Target, an HPr family phosphocarrier from Ectothiorhodospiraceae: MNCQSEEHPQPNQGPTAVASQAMDIVNTLGLHARAAGKFSALAAEFPCQIRVTRGQRTVDGKSVMGLMMLAAGCGSQILVEAEGDQAEEALAALSRLVANGFDEGPGAPSPHPGDKGDD

Starting antibody Fv, numbered sequentially along each chain: VH: QVQLVQSGAEVKKPGASVKVSCKASGYTFDYIYIHWVRQAPGQGLEWMGRILFEYGKTKYAPRLQDRVTMTRDTSTSTVYMELSSLRSEDTAVYYCAREMDPDGIAYWGQGTTVTVSS VL: DVVMTQSPLSLPVTLGQPASISCKSSQSLLDLLLEHNLHWFQQRPGQSPRRLIYKASNRDSGVPDRFSGSGSGTDFTLKISRVEAEDVGVYYCMQSLELPLTFGQGTRLEIK

Structure prediction before any mutation:
């Protein structure tokens, strides 16, 4: 059994195709400078445009300063929109990073993020 | 305890290719860049490129981009660096190194000696 | 590419005396988070490099406090307050602001 084909939506036909996903901030410090750095660095690996909204403020998802201005603390929710090539892949990647609390576990650098049952 | 374990020494002839592996022990690579850096005998360190483990995104040093390929196998927590069209000046110790939150390259593998000779 | 220039390239030091290594970059290493993307590595004979200092001045875990880093912008310094026999090796600075990552030429520290 090999890898399944990567089932993602077909590339869109232009700027009107926008994918979006709400993401919950789960780490204690929220979307602070280091977390914003990780988010923006991962976002920059994808060619699509990425926007992040909290409340009435929308910022460039590839801008550390923009992300910090959202002041998204633990327990808040952000809306992430991706437009262009690899938009769905970008959302999936960013969703995993956010859901893992930006990898800000109590025991860096040794945690196994995908192996929570080792306790 | 984090360890990066690399494959063993290689001897190659000019024109061949070499593929060096680097496996994480003690945890999986997740959301992490793995870098490759080489060091010719008696010389300094040269960055070759990096791979974002989970998503396979790569960036290579411009001097090497036509000859280097980095790949990964997520199921075995292993990254690979392949260098083709080898020449004698590619004789070096090849290191993998991983980034560590918060601050970039922190942990290095033990190194893999690649000798290119006729 | 950002060029990293170390001096001196060879540094003989008497045991117990201080040592200082300079690293200069061809452009500022300060990022938008006001961090200096300059790091120091030690490579003992026959070993892999080991990180000593990250972001110009932060000592890595397990690194003796006789090592310290300082500097800003384009000029950085690694200091060893009292050189010990185990400090023999080559020291490299590296910038991580821009790709390709680039290293200084190395400074060989020897006990004279």
């Amino acid at each position: 059994m090999n890898c399944q084909s990567e089932e993602h939506p077909q590339p869109n036909q232009g700027p009107t195709a926008v994918a979006s996903q709400a993401m919950d901030i789960v780490n204690t410090l929220g979307l602070h400078a280091r977390a914003a750095g990780k988010f923006s660095a991962l976002a920059a690996e994808f060619p699509c445009q990425i926007r992040v909204t909290r409340g009435q403020r929308t910022v460039d998802g590839k801008s550390v300063m923009g992300l910090m201005m959202l002041a998204a603390g633990c327990g808040s929710q952000i809306l992430v929109e991706a437009e262009g090539d690899q938009a769905e892949e970008a959302l999936a990647a960013l969703s995993r990073l956010v859901a893992n609390g930006f990898d800000e576990g109590p025991g860096a650098p040794s945690p196994h993020p995908g192996d929570k049952g080792d306790d | 305890q984090v360890q990066l374990v690399q494959s063993g020494a290689e001897v190659k002839k000019p024109g061949a290719s070499v593929k060096v592996s680097c496996k994480a022990s003690g945890y999986t690579f997740d959301y992490i860049y793995i870098h490759w850096v080489r060091q010719a005998p008696g010389q300094g360190l040269e960055w070759m490129g990096r791979i974002l483990f989970e998503y396979g995104k790569t960036k290579y040093a411009p001097r090497l981009q036509d000859r280097v390929t980095m790949t990964r196998d997520t199921s075995t927590s292993t990254v690979y660096m392949e260098l083709s069209s080898l020449r004698s000046e590619d004789t070096a110790v090849y290191y993998c190194a991983r980034e560590m939150d918060p601050d970039g390259i922190a942990y290095w593998g033990q190194g893999t000696t690649v000798t290119v000779s006729s | 590419d950002v060029v990293m220039t170390q001096s001196p390239l060879s540094l003989p030091v008497t045991l117990g005396q201080p040592a200082s290594i300079s690293c200069k970059s061809s452009q500022s290493l300060l990022d938008l988070l006001l961090e200096h993307n300059l790091h120091w590595f030690q490579q003992r004979p026959g070993q892999s490099p080991r990180r000593l200092i990250y972001k110009a001045s932060n000592r890595d875990s397990g690194v003796p406090d006789r090592f310290s880093g300082s500097g800003s912008g384009t000029d950085f310094t690694l200091k060893i307050s009292r050189v010990e026999a185990e400090d023999v090796g080559v020291y490299y600075c590296m910038q991580s602001l821009e790709l390709p990552l680039t290293f200084g030429q190395g400074t060989r520290l020897e006990i004279k």

All structures and binding changes here are computed predictions, and none is confirmed by measurement.

## Trial 1

Problem: Does light L32V cost any binding to the target?

Solution: No, it gains predicted binding, and the variant becomes the template, the best design so far. Light Leu32 has no lasting contact, whereas valine rests against target Met65. The binder shifts and light Leu33 reaches target Ala33, suggesting that the shorter side chain seats the loop better on this nonpolar patch.

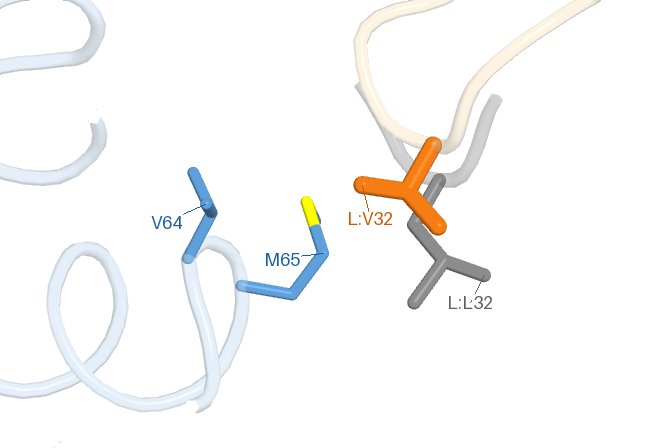
Light L32V near target Val64 and Met65, with the old side chain gray, the new one orange and target residues blue. These views use one predicted model apiece and draw its polar contacts as dashes; only those that persist from model to model count as bonds in the text.

## Trial 2

Problem: Can I order heavy K57I with light R59Y without worrying about losing binding?

Solution: No, predicted binding drops sharply, and the template stays. Heavy Lys57 lies against target Glu45 and Phe46 and hydrogen-bonds to Gln86, while light Arg59 has no regular partner. The variant cannot be placed reliably. Losing the lysine is the likelier cause, though the mutations are not separated.

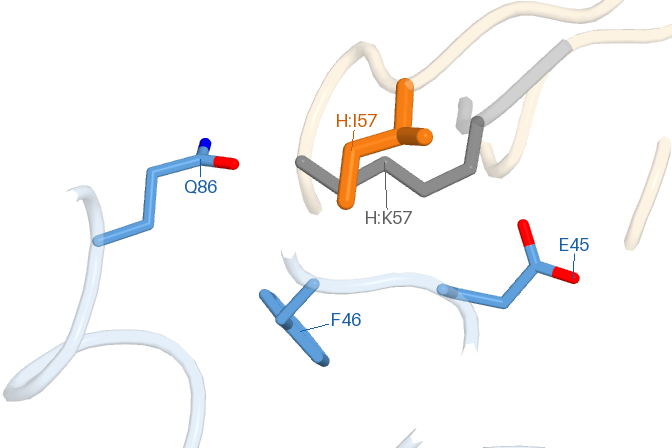
Heavy K57I near target Glu45, Phe46 and Gln86.

## Trial 3

Problem: What impact do heavy D30N and Y55D have on binding strength?

Solution: Predicted strength decreases greatly, so both are dropped. In the template, heavy Asp30 forms a salt bridge with target Arg96, and heavy Tyr55 covers target Leu42 and Ala93. The variant has no convincing bound arrangement. Either the lost salt bridge or a charge facing nonpolar residues could be responsible.

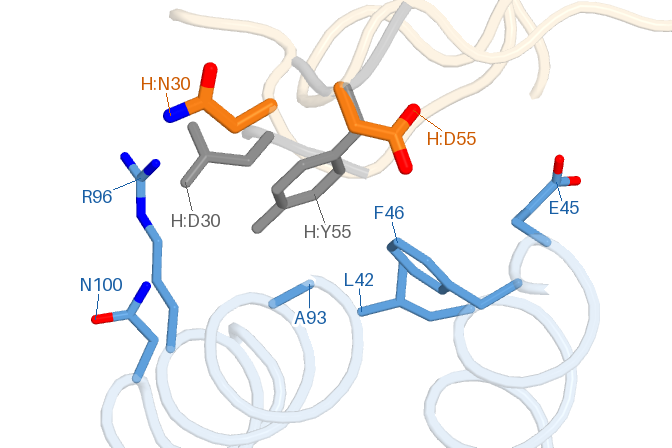
Heavy Y55D and D30N laid onto the earlier pose, near target Leu42, Ala93 and Arg96.

## Trial 4

Problem: Does heavy Y55P reduce affinity for the target?

Solution: Yes, modelled affinity falls steeply, and tyrosine stays. No dependable complex emerges. Proline probably cannot replace the aromatic ring over target Leu42 and Ala93, and it may also distort the loop.

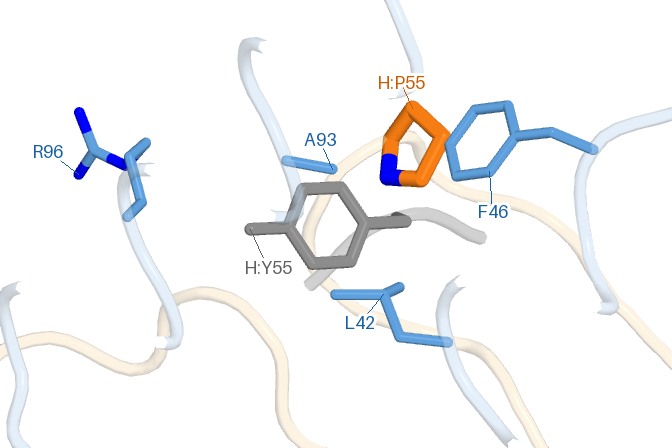
Heavy Y55P near target Leu42, Phe46, Ala93 and Arg96.

## Trial 5

Problem: Does heavy M100I cost us anything in binding?

Solution: No, predicted binding roughly holds, and the template is unchanged. The binder moves, but neither side chain steadily touches the target, which may explain why this hydrophobic exchange matters little.

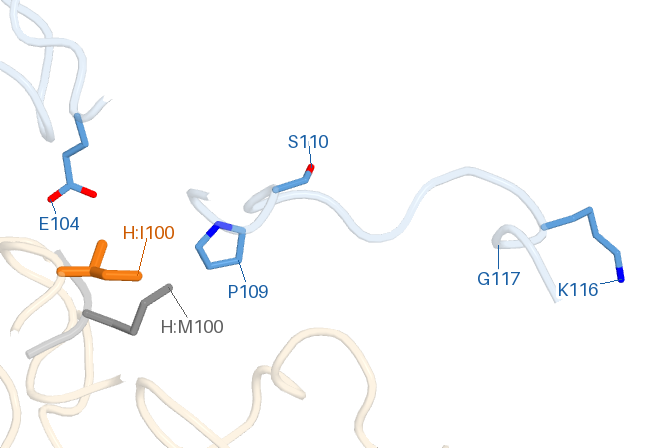
Heavy M100I with target Glu104, Pro109 and Ser110.

## Trial 6

Problem: Can I order light R59D with D60G without risking binding?

Solution: Yes, binding is expected to hold about steady, though neither mutation is kept. Light position 59 has no stable contact either way, and light Asp60 only grazes target His112, a touch glycine loses. The binder shifts so that heavy Tyr55 meets and hydrogen-bonds to target Arg96, without evident net benefit.

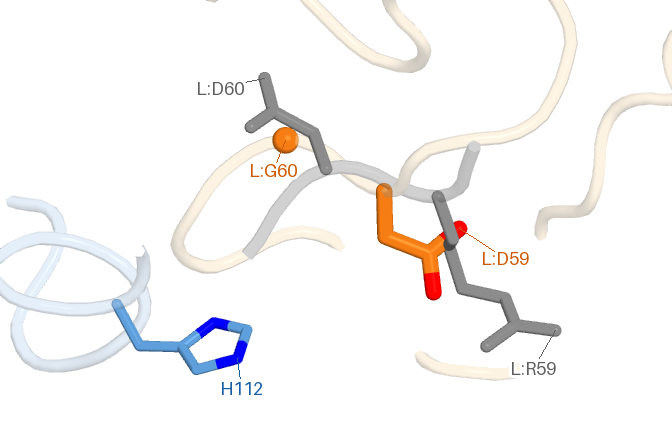
Light D60G and R59D with target His112.

## Trial 7

Problem: How do heavy Y27I and D30T affect binding strength?

Solution: Computed strength increases, and both enter the template. As the binder resettles, heavy Thr30 trades aspartate's salt bridge with target Arg96 for packing against it, and adds two hydrogen bonds to target Asp103, one involving backbone. Heavy position 27 makes no lasting contact before or after. Threonine looks the likelier contributor, but this trial does not isolate it.

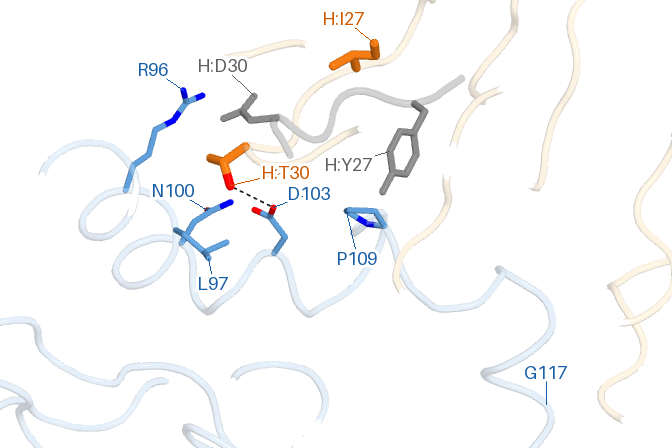
Heavy D30T and Y27I with target Arg96, Asn100 and Asp103.

## Trial 8

Problem: Does light D60P reduce affinity?

Solution: No, predicted affinity stays about the same, and the template keeps aspartate. Neither residue engages the target consistently, so there seems little to gain or lose.

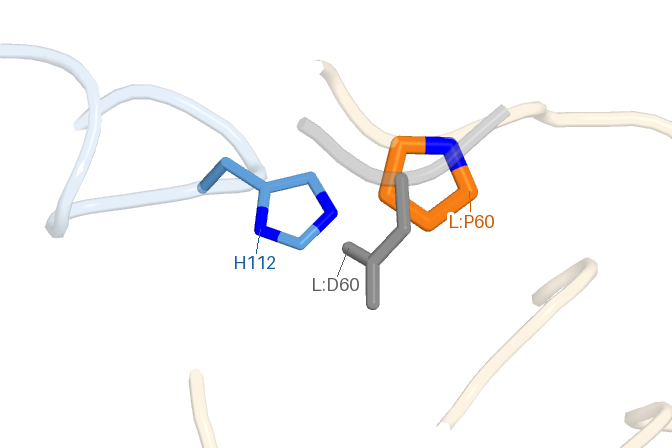
Light D60P with target His112.

## Trial 9

Problem: Does light L33G cost any binding?

Solution: Yes, predicted binding declines, so leucine stays. Light Leu33 nestles against target Ala33 and Val64, and glycine has no side chain to do so. Light Val32 picks up target Val64 as the binder shifts, apparently too little to compensate.

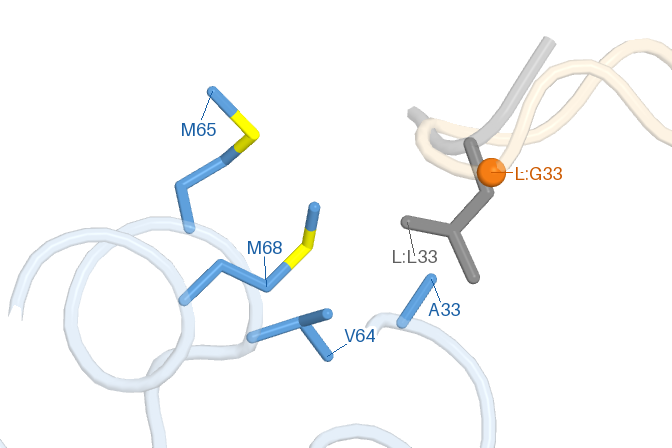
Light L33G near target Ala33, Val64, Met65 and Met68.

## Trial 10

Problem: Can I order heavy T30M without worrying about binding?

Solution: No, binding is expected to drop, and threonine stays. Methionine lies along target Arg96 and Asn100 but loses both hydrogen bonds to target Asp103. In the shifted complex, heavy Tyr55 gains a hydrogen bond to target Arg96, while heavy Tyr31 leaves target Lys38. A small polar side chain seems to suit this spot better.

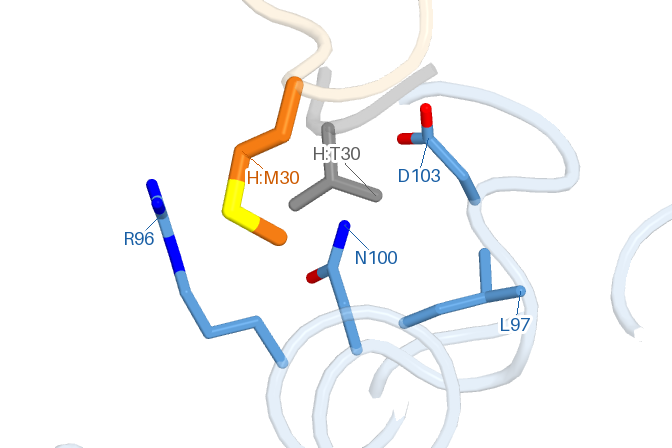
Heavy T30M near target Arg96, Asn100 and Asp103.

## Trial 11

Problem: What is the impact of heavy L52S on binding strength?

Solution: Modelled strength decreases sharply, and the mutation is discarded. Heavy Leu52 only brushes target Leu42 and Glu45, yet the serine variant has no reliable placement. Such light contacts do not explain the loss; leucine may support the surrounding loop.

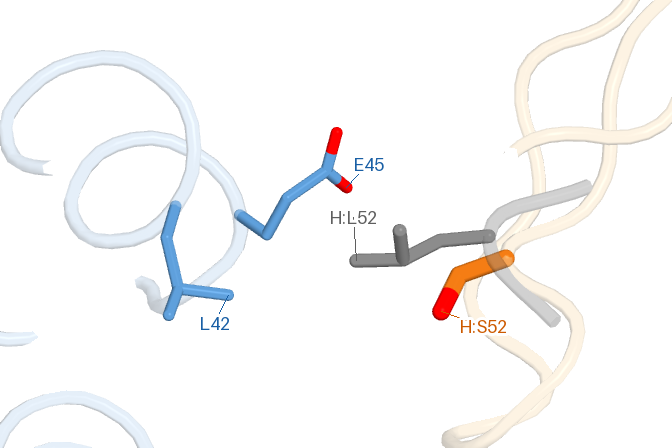
Heavy L52S laid onto the earlier pose, near target Leu42 and Glu45.

## Trial 12

Problem: Does heavy P102L reduce affinity?

Solution: No, it raises predicted affinity and joins the template. Proline skims target Arg34, whereas leucine settles against target Gly37 and Lys38, plausibly filling the space that glycine leaves on the helix. With the accompanying shift, target Arg34 gains a backbone hydrogen bond with heavy Asp101 and a salt bridge with heavy Asp103. Heavy Tyr31 also hydrogen-bonds to the backbone of target Leu42.

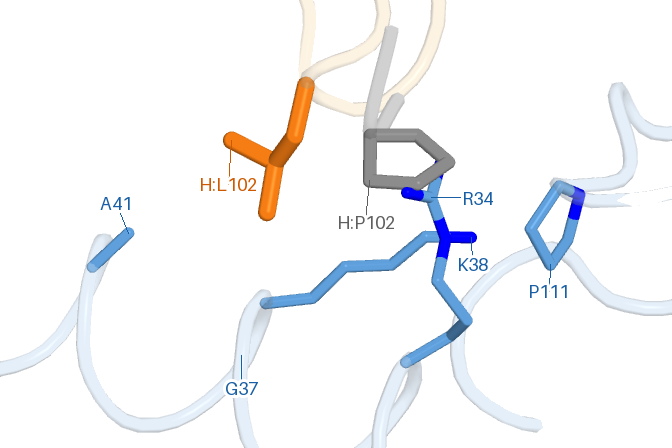
Heavy P102L near target Arg34, Gly37 and Lys38.

## Trial 13

Problem: Does light E35W cost us any binding?

Solution: No, it gains computed binding and is carried forward. Light Glu35 forms a salt bridge with target Arg34, while tryptophan lies against both Ala33 and Arg34. The binder moves, and heavy Tyr31 loses its hydrogen bond to target Leu42. The broad ring's packing appears to outweigh both polar losses.

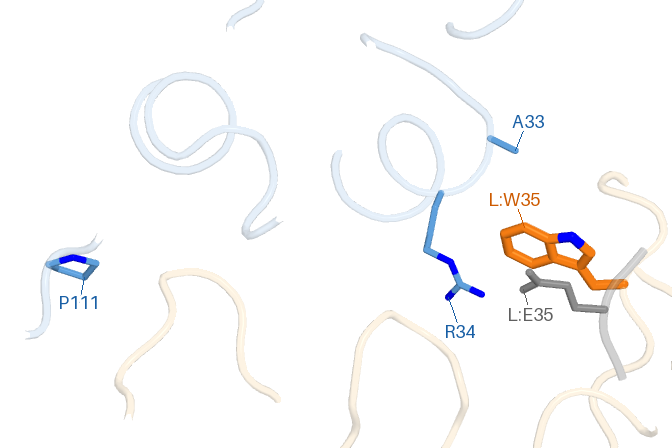
Light E35W near target Ala33, Arg34 and Pro111.

## Trial 14

Problem: Can I order heavy I27Y with K57T without losing binding?

Solution: No, predicted binding falls greatly, and the template stands. Heavy Thr57 hydrogen-bonds to target Glu45 but lacks lysine's packing against Glu45 and Phe46 and its bond to Gln86. Heavy position 27 still has no steady partner, and heavy Met100 newly meets target Pro111. As in trial 2, lysine's reach and charge probably matter, although it is never changed alone.

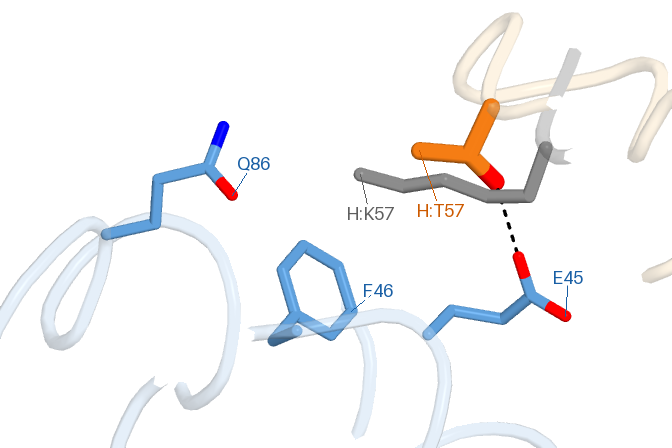
Heavy K57T near target Glu45, Phe46 and Gln86.

## Trial 15

Problem: How does heavy Y31F affect binding strength?

Solution: Predicted strength increases, making this the template. Phenylalanine keeps tyrosine's contacts with target Lys38 and Leu42 and the backbone hydrogen bond with target Asp103, and adds target Ala41. Removing the hydroxyl probably lets the ring fit this largely nonpolar surface more snugly.

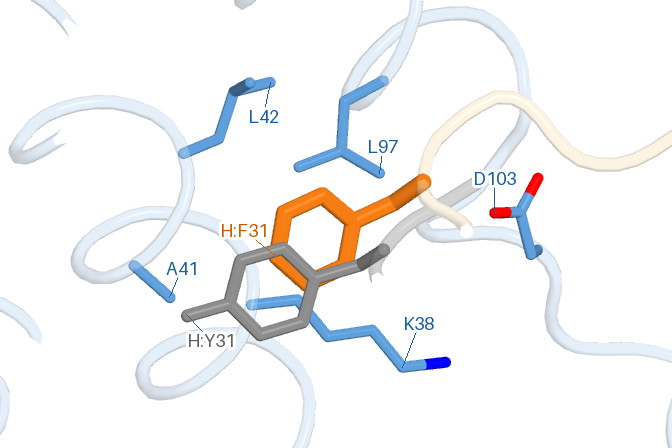
Heavy Y31F near target Lys38, Ala41, Leu42 and Asp103.

## Trial 16

Problem: Does heavy F31K reduce affinity?

Solution: Yes, it greatly reduces modelled affinity, so phenylalanine stays. Lysine touches target Leu97 in place of Lys38, Ala41, Leu42 and Asp103. As the binder shifts, heavy Phe29 leaves target Asp103, and heavy Thr30 loses its backbone bond there and its contact with target Asn100. A flexible positive side chain near target Lys38 is probably a poor substitute for the ring.

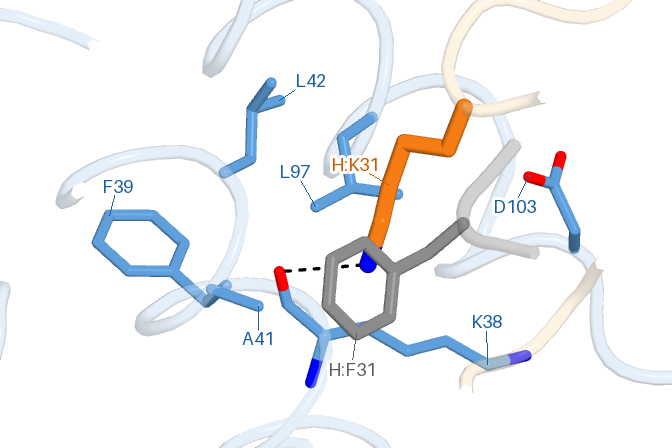
Heavy F31K near target Lys38, Ala41, Leu42 and Leu97.

## What the target wants

The highest-ranked variant comes from trial 15 and is predicted to bind far better than the start. It carries heavy Y27I, D30T, Y31F and P102L, with light L32V and E35W.

Final sequence: VH: QVQLVQSGAEVKKPGASVKVSCKASGITFTFIYIHWVRQAPGQGLEWMGRILFEYGKTKYAPRLQDRVTMTRDTSTSTVYMELSSLRSEDTAVYYCAREMDLDGIAYWGQGTTVTVSS VL: DVVMTQSPLSLPVTLGQPASISCKSSQSLLDVLLWHNLHWFQQRPGQSPRRLIYKASNRDSGVPDRFSGSGSGTDFTLKISRVEAEDVGVYYCMQSLELPLTFGQGTRLEIK

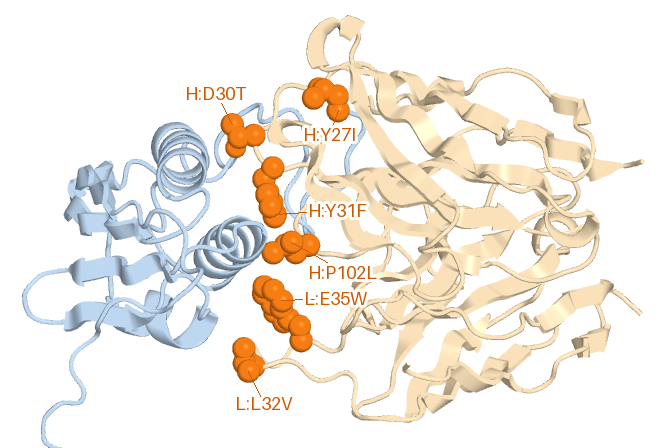
The final complex, with the target pale blue, the binder pale orange and side chains that differ from the start as orange spheres.

The predictions favor nonpolar packing along the target's helices. Heavy Phe31 and Leu102 cover target Gly37, Lys38, Ala41 and Leu42, and heavy Tyr55 spans target Leu42 and Ala93. Light Trp35 lies against target Arg34, while light Val32 and Leu33 meet the patch around target Val64 and Met65.

They also favor specific polar partners: heavy Thr30 for target Asp103, heavy Glu54 for target Arg96, heavy Tyr33, Arg50 and Lys57 around target Glu45, and heavy Asp101 and Asp103 for target Lys38 and Arg34.

The changes tried at heavy 100 and light 59 and 60 make little predicted difference. The predictions argue against lysine at heavy 31, methionine at heavy 30, losing the ring at heavy 55, shrinking heavy Leu52 or light Leu33, and probably replacing heavy Lys57.